# Mutating an antibody against a Leeuwenhoekiella DUF306 protein

The target is a DUF306 domain-containing protein from Leeuwenhoekiella: MKTFAVMLLLVFVSFSACKSTDKKIKGPKGEYIVASIKKDTVAGKEIQLIFDEEKGQVSGKAVCNSYSATYVVSGNNIKFSPAVSTKMMCPEGTSIEYNFFQALLNAKTFSLKSNKLSLLDAEEQPILIAK

The starting binder is an antibody Fv with heavy and light chains: VH: EVQLVESGGGLVQPGGSLRLSCAASGFTLSDYRIHWVRKAPGKGLEWVARIRPRYGFIRYADSVKGRFTISADTSKNTAYLQMNSLRAEDTAVYYCSRIRKGSPGSFDYWGQGTLVTVSS VL: DIQMTQSPSSLSASVGDRVTITCRASQDILNFLAWYQEKPGKAPKLLIYSASTLQSGVPSRFSGSRSGTDFTLTISSLQPEDFATYYCQQEVNFTATFGQGTKVEIK

Predicted structure:
Amino acid sequence: MKTFAVMLLLVFVSFSACKSTDKKIKGPKGEYIVASIKKDTVAGKEIQLIFDEEKGQVSGKAVCNSYSATYVVSGNNIKFSPAVSTKMMCPEGTSIEYNFFQALLNAKTFSLKSNKLSLLDAEEQPILIAK
Amino acid sequence: EVQLVESGGGLVQPGGSLRLSCAASGFTLSDYRIHWVRKAPGKGLEWVARIRPRYGFIRYADSVKGRFTISADTSKNTAYLQMNSLRAEDTAVYYCSRIRKGSPGSFDYWGQGTLVTVSS
Amino acid sequence: DIQMTQSPSSLSASVGDRVTITCRASQDILNFLAWYQEKPGKAPKLLIYSASTLQSGVPSRFSGSRSGTDFTLTISSLQPEDFATYYCQQEVNFTATFGQGTKVEIK
Repeated sequence: MKTFAVMLLLVFVSFSACKSTDKKIKGPKGEYIVASIKKDTVAGKEIQLIFDEEKGQVSGKAVCNSYSATYVVSGNNIKFSPAVSTKMMCPEGTSIEYNFFQALLNAKTFSLKSNKLSLLDAEEQPILIAK
Repeated sequence: EVQLVESGGGLVQPGGSLRLSCAASGFTLSDYRIHWVRKAPGKGLEWVARIRPRYGFIRYADSVKGRFTISADTSKNTAYLQMNSLRAEDTAVYYCSRIRKGSPGSFDYWGQGTLVTVSS
Repeated sequence: DIQMTQSPSSLSASVGDRVTITCRASQDILNFLAWYQEKPGKAPKLLIYSASTLQSGVPSRFSGSRSGTDFTLTISSLQPEDFATYYCQQEVNFTATFGQGTKVEIK
């Protein structure tokens, strides 16, 4: 009789803790360096994601060009606007910049684990990893 | 509360060396982009160098490339500027500053500066 | 290299005047431009970032605008504490380039 009451109390506390706080997914915030775009490792290029959560704006430098885009978050869903960028010649980074901007456009969901941001496409495949 | 304090300035002869320090308090150095900017007498602000201490990315102005070395010791929350082969035109007040979070490149906090005089 | 050209290099004004300072970038920098105030013996102070966003604690008489590669700092009603040198600054290439400065002097 008394042991069942204690177990019931622990179960109730567990359900309350699981239900409330960790189900709200906050969007990306702060600053990240892109580690990979699909299969390509790009960590040495210093490709920046600088999230301003208050303005819903992301900005930084791709490889040669600076860019700005807006984003919206709903749960684990994310949508980026097409980026506006400067138009400098980028012989060593033209394809990497293109792939970076395409990854933002194709992103549908995100995952935040520790210091790792993952952007995923419509098929839940990771298309950009940043740290 | 947020502070940057420069030190290590002084009088040095041409060809000499100095090491500047930028001690940060009220924030973690490795969370920010850190820059050195200088102001020569009668002249404007001139960017010198930057570091991202977390990642080790470094850039220099062409005027100091090969002569100056920026570094950071995150355990001491301090950035450094090693200045070698100093020239008269390196005479300036040297500021360290950080980039505002959420901004692509605006400097929200500056130290008070340290004077470097390169003169015979 | 991106060059930032400020105009004018100096101006004289009276308390209460509307002051306009311009900065022209040699190429497109989007809205990546900041404005600073510098007083003798003091470090520069951030006024405006992202071309038009007012830094916290800066009086609303300061404003910034962009038209293509032309950027403007406006002080709507000059106050005694506004006599200083003003700099624009871009950050597009992991570096910073400042304009040469505009000294605002008392008439």

The site spans several target strands and nearby loops. The heavy chain meets the target's acidic E31 and E46 with arginines, and its I33 with aromatic rings. The light chain rests against target K61, S66, Y67 and V84 through T86. Numbering is sequential along each chain, with no antibody scheme applied.

All structures and binding effects here are computed; nothing has been measured. Each mutant is made from, and compared with, the running best, initially the starting antibody.

Mutant 1. What happens with R to T at heavy position 100 plus Y to P at light position 49? The CDR-H3 arginine grazes target E31, and the framework tyrosine grazes target K55. Result: Predicted affinity falls sharply, and both mutations are dropped. No reliable bound structure emerges. Proline may distort the framework, but neither mutation is tested alone.

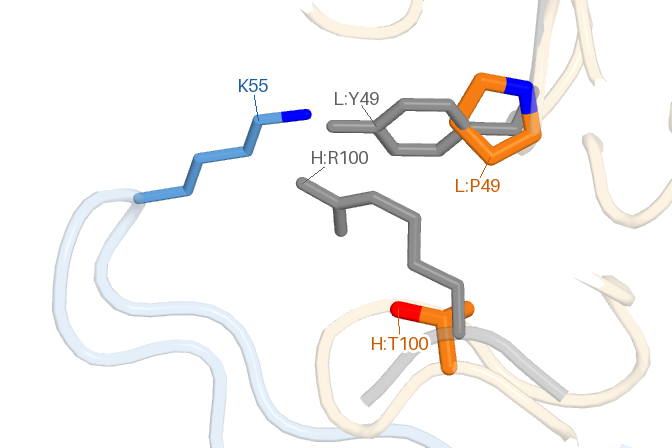
Heavy R to T at position 100 and light Y to P at position 49, with old side chains gray, new ones orange and target K55 blue. Here and below, any dashes link polar atoms that lie close in one sampled model; some don't hold up in repeat predictions, and the text doesn't count them.

Mutant 2. What does R to I at heavy position 50 do? This CDR-H2 arginine forms a salt bridge with target E46. Result: The mutant is expected to be a weaker binder, so arginine stays. Isoleucine finds no lasting contact, and although some contacts form elsewhere, heavy R33 and R52 lose their bridges to target E31. Removing one charge pair seems to unsettle its neighbours.

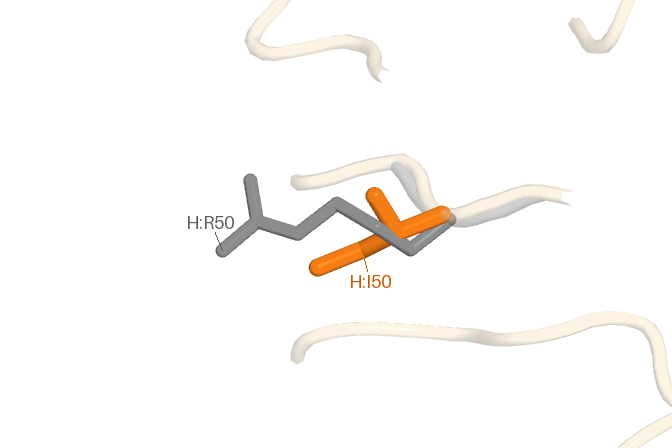
Heavy R to I at position 50, with the old binder overlaid on the new pose.

Mutant 3. How about F to W at light position 94? This CDR-L3 ring lies against target E46 and K61. Result: Predicted affinity holds about level, and phenylalanine remains. Tryptophan touches the same two residues, so its extra bulk apparently adds little.

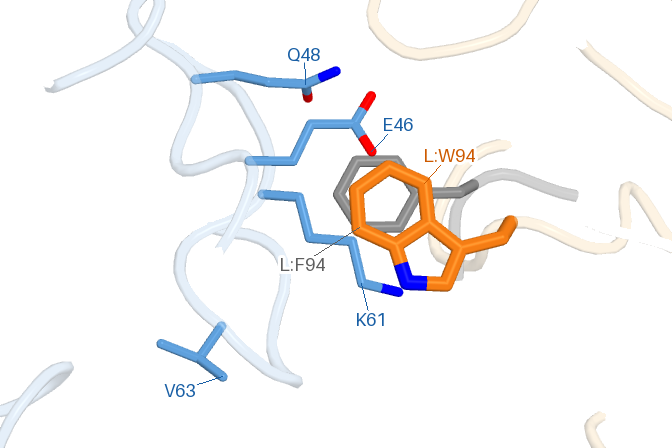
Light F to W at position 94, beside target E46, Q48, K61 and V63.

Mutant 4. Does R to K at heavy position 100 matter? The arginine only brushes target E31. Result: Expected binding is much the same, and the mutation is not kept. Lysine preserves both the charge and the faint contact, which may explain the tie. Heavy R52 gains a salt bridge to target E46 without evident benefit.

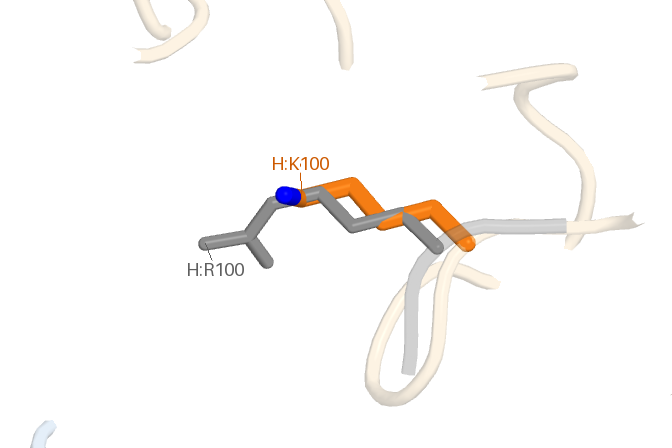
Heavy R to K at position 100.

Mutant 5. What follows from L to S at light position 30 and E to L at light position 91? The CDR-L1 leucine nestles against target Y67, V84, S85 and T86, while the CDR-L3 glutamate has no regular partner. Result: A far weaker binder is predicted, and the pair is discarded. The antibody cannot be placed with confidence. Small, polar serine plausibly leaves the leucine's patch uncovered, though the other mutation may contribute.

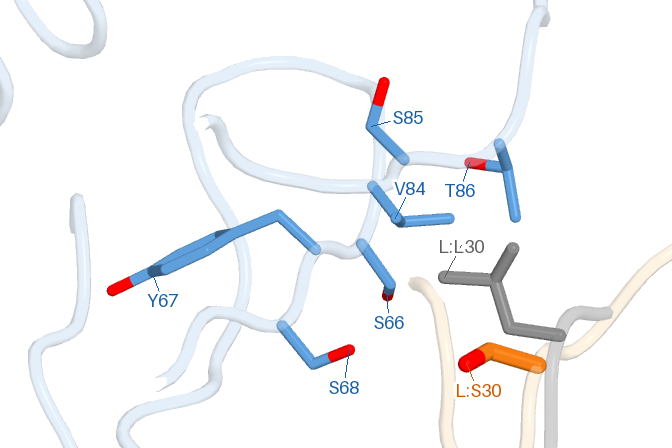
Light L to S at position 30, with target S66 through S68 and V84 through T86.

Mutant 6. What about K to N at heavy position 101? This CDR-H3 lysine just reaches target E31. Result: Predicted affinity hardly moves, so lysine stays. Asparagine skims target G30 instead, suggesting that one marginal contact has replaced another.

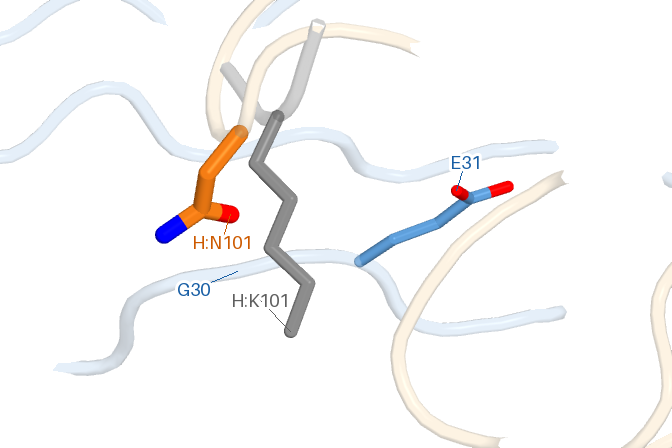
Heavy K to N at position 101, near target G30 and E31.

Mutant 7. How do R to D at heavy position 100 and F to L at light position 94 fare together? The arginine grazes target E31, and the ring meets target E46 and K61. Result: The mutant is expected to bind about as well, and the running best stands. Aspartate has no stable contact, while leucine keeps both of the ring's partners. Heavy R33 replaces heavy R59 in bridging to target E46, and CDR-L3 gains contacts with target S66 and M88. Neither original side chain looks essential, although opposing effects could cancel.

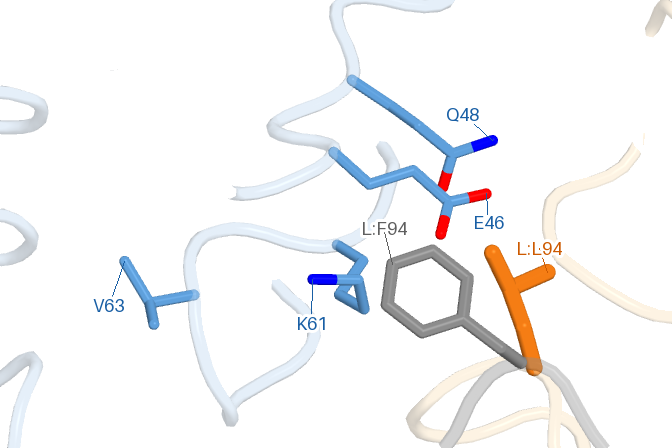
Light F to L at position 94, with target E46, Q48, K61 and V63.

Mutant 8. What comes of F to K at heavy position 57 with L to Q at light position 30? The CDR-H2 phenylalanine covers target I33, G44 and E46; the leucine covers target Y67 and V84 through T86. Result: Predicted affinity falls steeply, and neither mutation survives. There is no trustworthy pose to inspect. Two hydrophobic contact residues turn polar at once, a likely cause, but their shares cannot be separated.

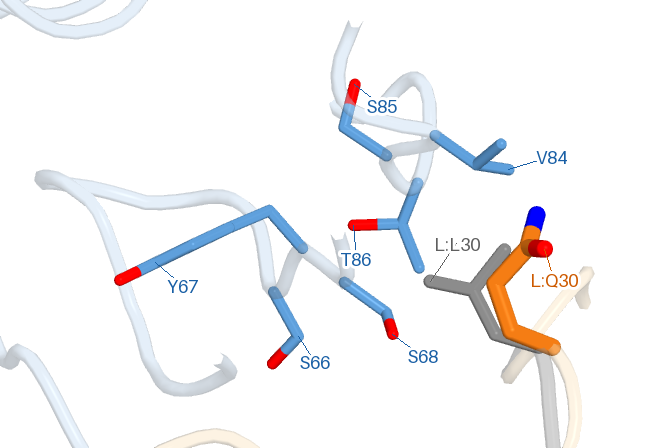
Light L to Q at position 30, beside target S66 through S68 and V84 through T86.

Mutant 9. What is the effect of G to A at heavy position 102? This CDR-H3 glycine lightly touches target E31, I50, F51 and D52. Result: Modelled affinity is essentially unchanged, and glycine is retained. Alanine settles against target D52, so there seems to be room for a methyl group but little reward.

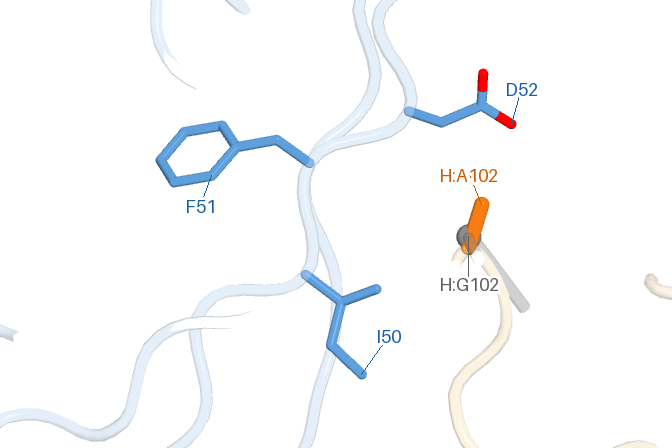
Heavy G to A at position 102, near target I50, F51 and D52.

Mutant 10. What happens with F to L at heavy position 57? The ring sits against target I33, G44 and E46. Result: This is expected to be a much weaker binder, and it is set aside. No dependable complex is predicted. Since leucine is also hydrophobic, the position probably needs the ring's size or flat face.

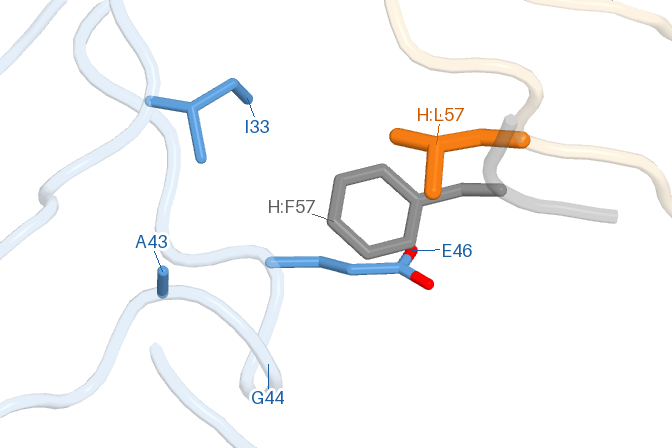
Heavy F to L at position 57, with target I33, A43, G44 and E46.

Mutant 11. How does P to I at heavy position 104 play out? The CDR-H3 proline makes glancing contact with target I50 and S59. Result: Predicted affinity rises, and this becomes the running best. Isoleucine presses against target G60, where the lack of a side chain may leave room for a branched hydrophobic group. Heavy R52 gains bonds to target E46 and Q48, and light V92 reaches target M88, while heavy F57 leaves target I33. Freeing the loop from proline's constraint could also help.

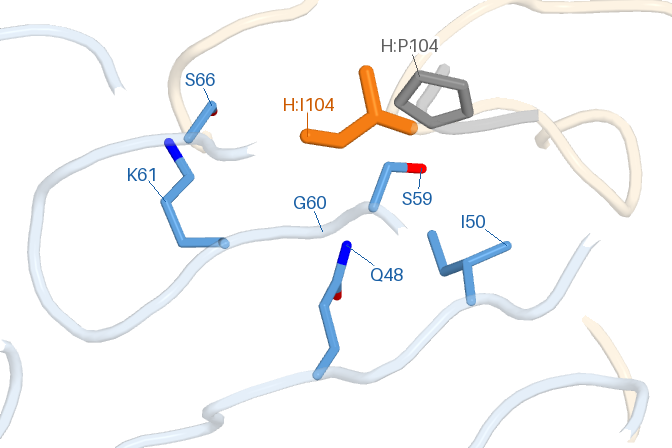
Heavy P to I at position 104, among target Q48, I50, S59, G60, K61 and S66.

Mutant 12. With heavy I104 in place, what does R to I at heavy position 50 do? The arginine still pairs with target E46. Result: The fall in predicted affinity is large, and the mutation is rejected. Isoleucine again lacks a steady partner. New contacts form with target K61 and M88, but the heavy chain loses a salt bridge to target E31 and hydrogen bonds to target Q48 and K131. In both backgrounds, the arginine appears to support a wider polar network.

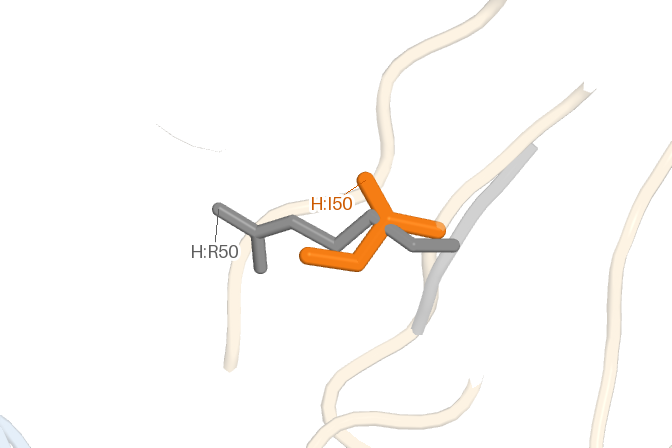
Heavy R to I at position 50, with the earlier binder superimposed on the new pose.

Mutant 13. Does S to D at light position 52 make a difference? This CDR-L2 serine has no persistent target contact. Result: Expected affinity stays about where it was, and serine is kept. Aspartate finds no partner either, so its charge probably lies too far from the target to count.

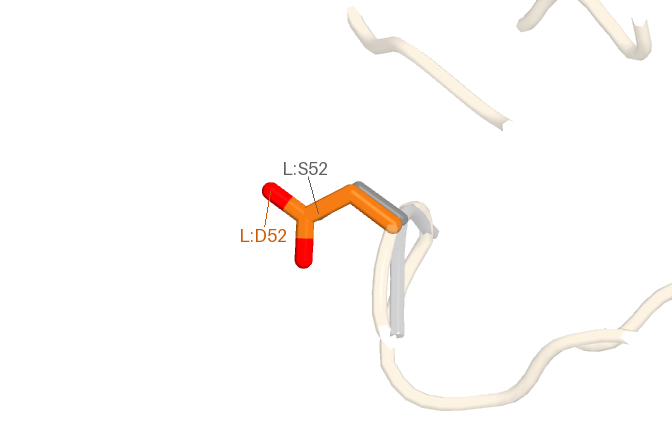
Light S to D at position 52.

Mutant 14. What about R to Y at heavy position 33? This CDR-H1 arginine forms a salt bridge with target E31. Result: The mutant is expected to be a stronger binder and takes over as the running best. Tyrosine hydrogen-bonds to target E46 and lies against both it and Q48, while heavy R52 lets go of them. Heavy K101 now bridges to target E31, and heavy F57 regains target I33. A ring offering both packing and a hydroxyl seems to suit this spot, even though heavy R50 now sits near the like charge of target K61.

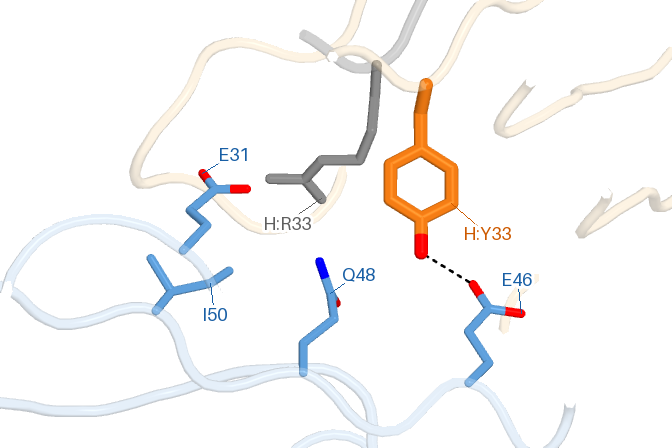
Heavy R to Y at position 33, with target E31, E46, Q48 and I50.

Mutant 15. How do Y to H at heavy position 55 and F to V at heavy position 57 fare? Both CDR-H2 rings touch target I33, and the phenylalanine also meets target G44 and E46. Result: Predicted affinity falls a long way, so both original rings stay. Histidine still reaches target I33, but valine keeps only target E46, and packing on target S59, C64 and N65 is lost elsewhere. Mutant 10 makes the shrunken side chain at heavy position 57 the likelier cause, without clearing histidine.

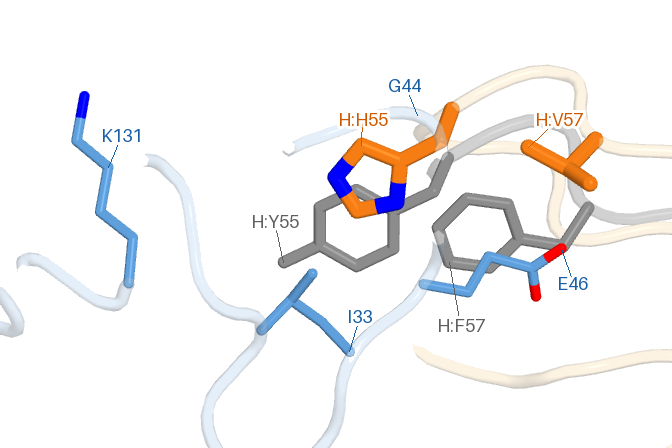
Heavy Y to H at position 55 and F to V at position 57, beside target I33, G44, E46 and K131.

Mutant 16. What do D to E at light position 28 and F to L at light position 94 bring? The CDR-L1 aspartate brushes target T86, and the ring now contacts target E46, K61 and V63 through N65. Result: Predicted affinity rises, and both mutations are carried forward. Glutamate still only brushes target T86, while leucine tucks against target C64 and M88. Light E91 and V92 gain backbone hydrogen bonds to target K61 and S66 respectively, though light L30 loses target T86. The smaller side chain may let CDR-L3 seat better, but it is never tested alone, and mutant 7 includes it with no predicted gain.

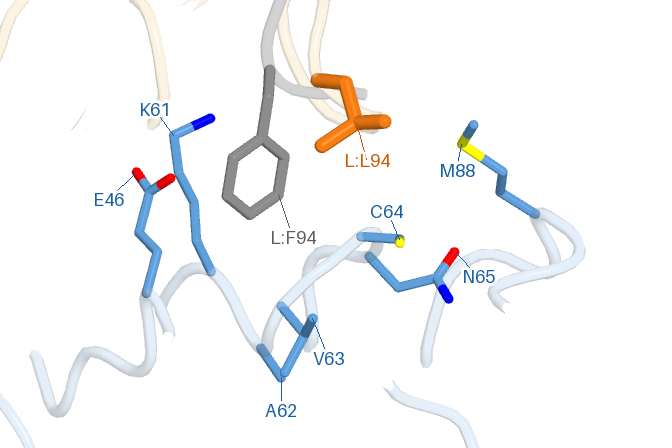
Light F to L at position 94, with target E46, K61 through N65 and M88.

The best design overall carries heavy Y33 and I104 with light E28 and L94. It has a confidently modelled interface and is expected to be a far stronger binder than the start: VH: EVQLVESGGGLVQPGGSLRLSCAASGFTLSDYYIHWVRKAPGKGLEWVARIRPRYGFIRYADSVKGRFTISADTSKNTAYLQMNSLRAEDTAVYYCSRIRKGSIGSFDYWGQGTLVTVSS VL: DIQMTQSPSSLSASVGDRVTITCRASQEILNFLAWYQEKPGKAPKLLIYSASTLQSGVPSRFSGSRSGTDFTLTISSLQPEDFATYYCQQEVNLTATFGQGTKVEIK

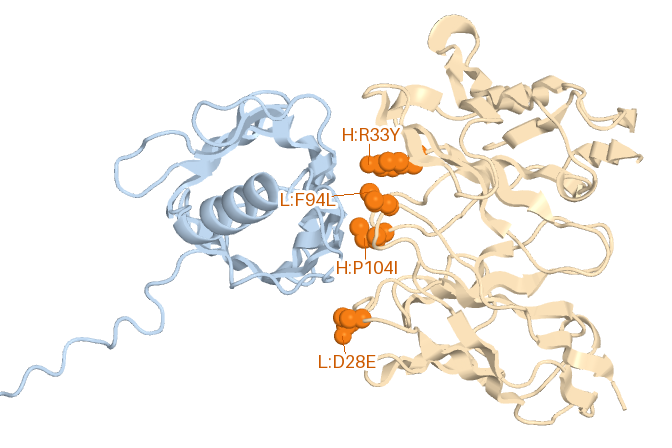
The whole final complex, with the target pale blue, the binder pale orange and side chains that differ from the start as orange spheres.

So what does this target want? On the heavy chain, the predictions favor arginine at position 50 to pair with target E46, and phenylalanine at position 57 to cover target I33 and G44 through E46. They prefer tyrosine to arginine at position 33, facing target E46 and Q48, and isoleucine to proline at position 104, over target G60. Single mutations support each choice.

On the light chain, the evidence comes mostly from paired mutations. It favors hydrophobic leucine at position 30, against target Y67 and V84, and possibly leucine at position 94, against target C64 and M88. Light F32 adds aromatic packing, and light E91 through N93 hydrogen-bond around target K61 to S66, though none of these is tested individually.

The predictions argue against removing the charge of heavy R50 or shrinking heavy F57 and, less certainly, against a polar residue at light position 30 or proline at light position 49. The single swaps at the fringe, at heavy positions 100 to 102 and light position 52, leave predicted affinity about the same.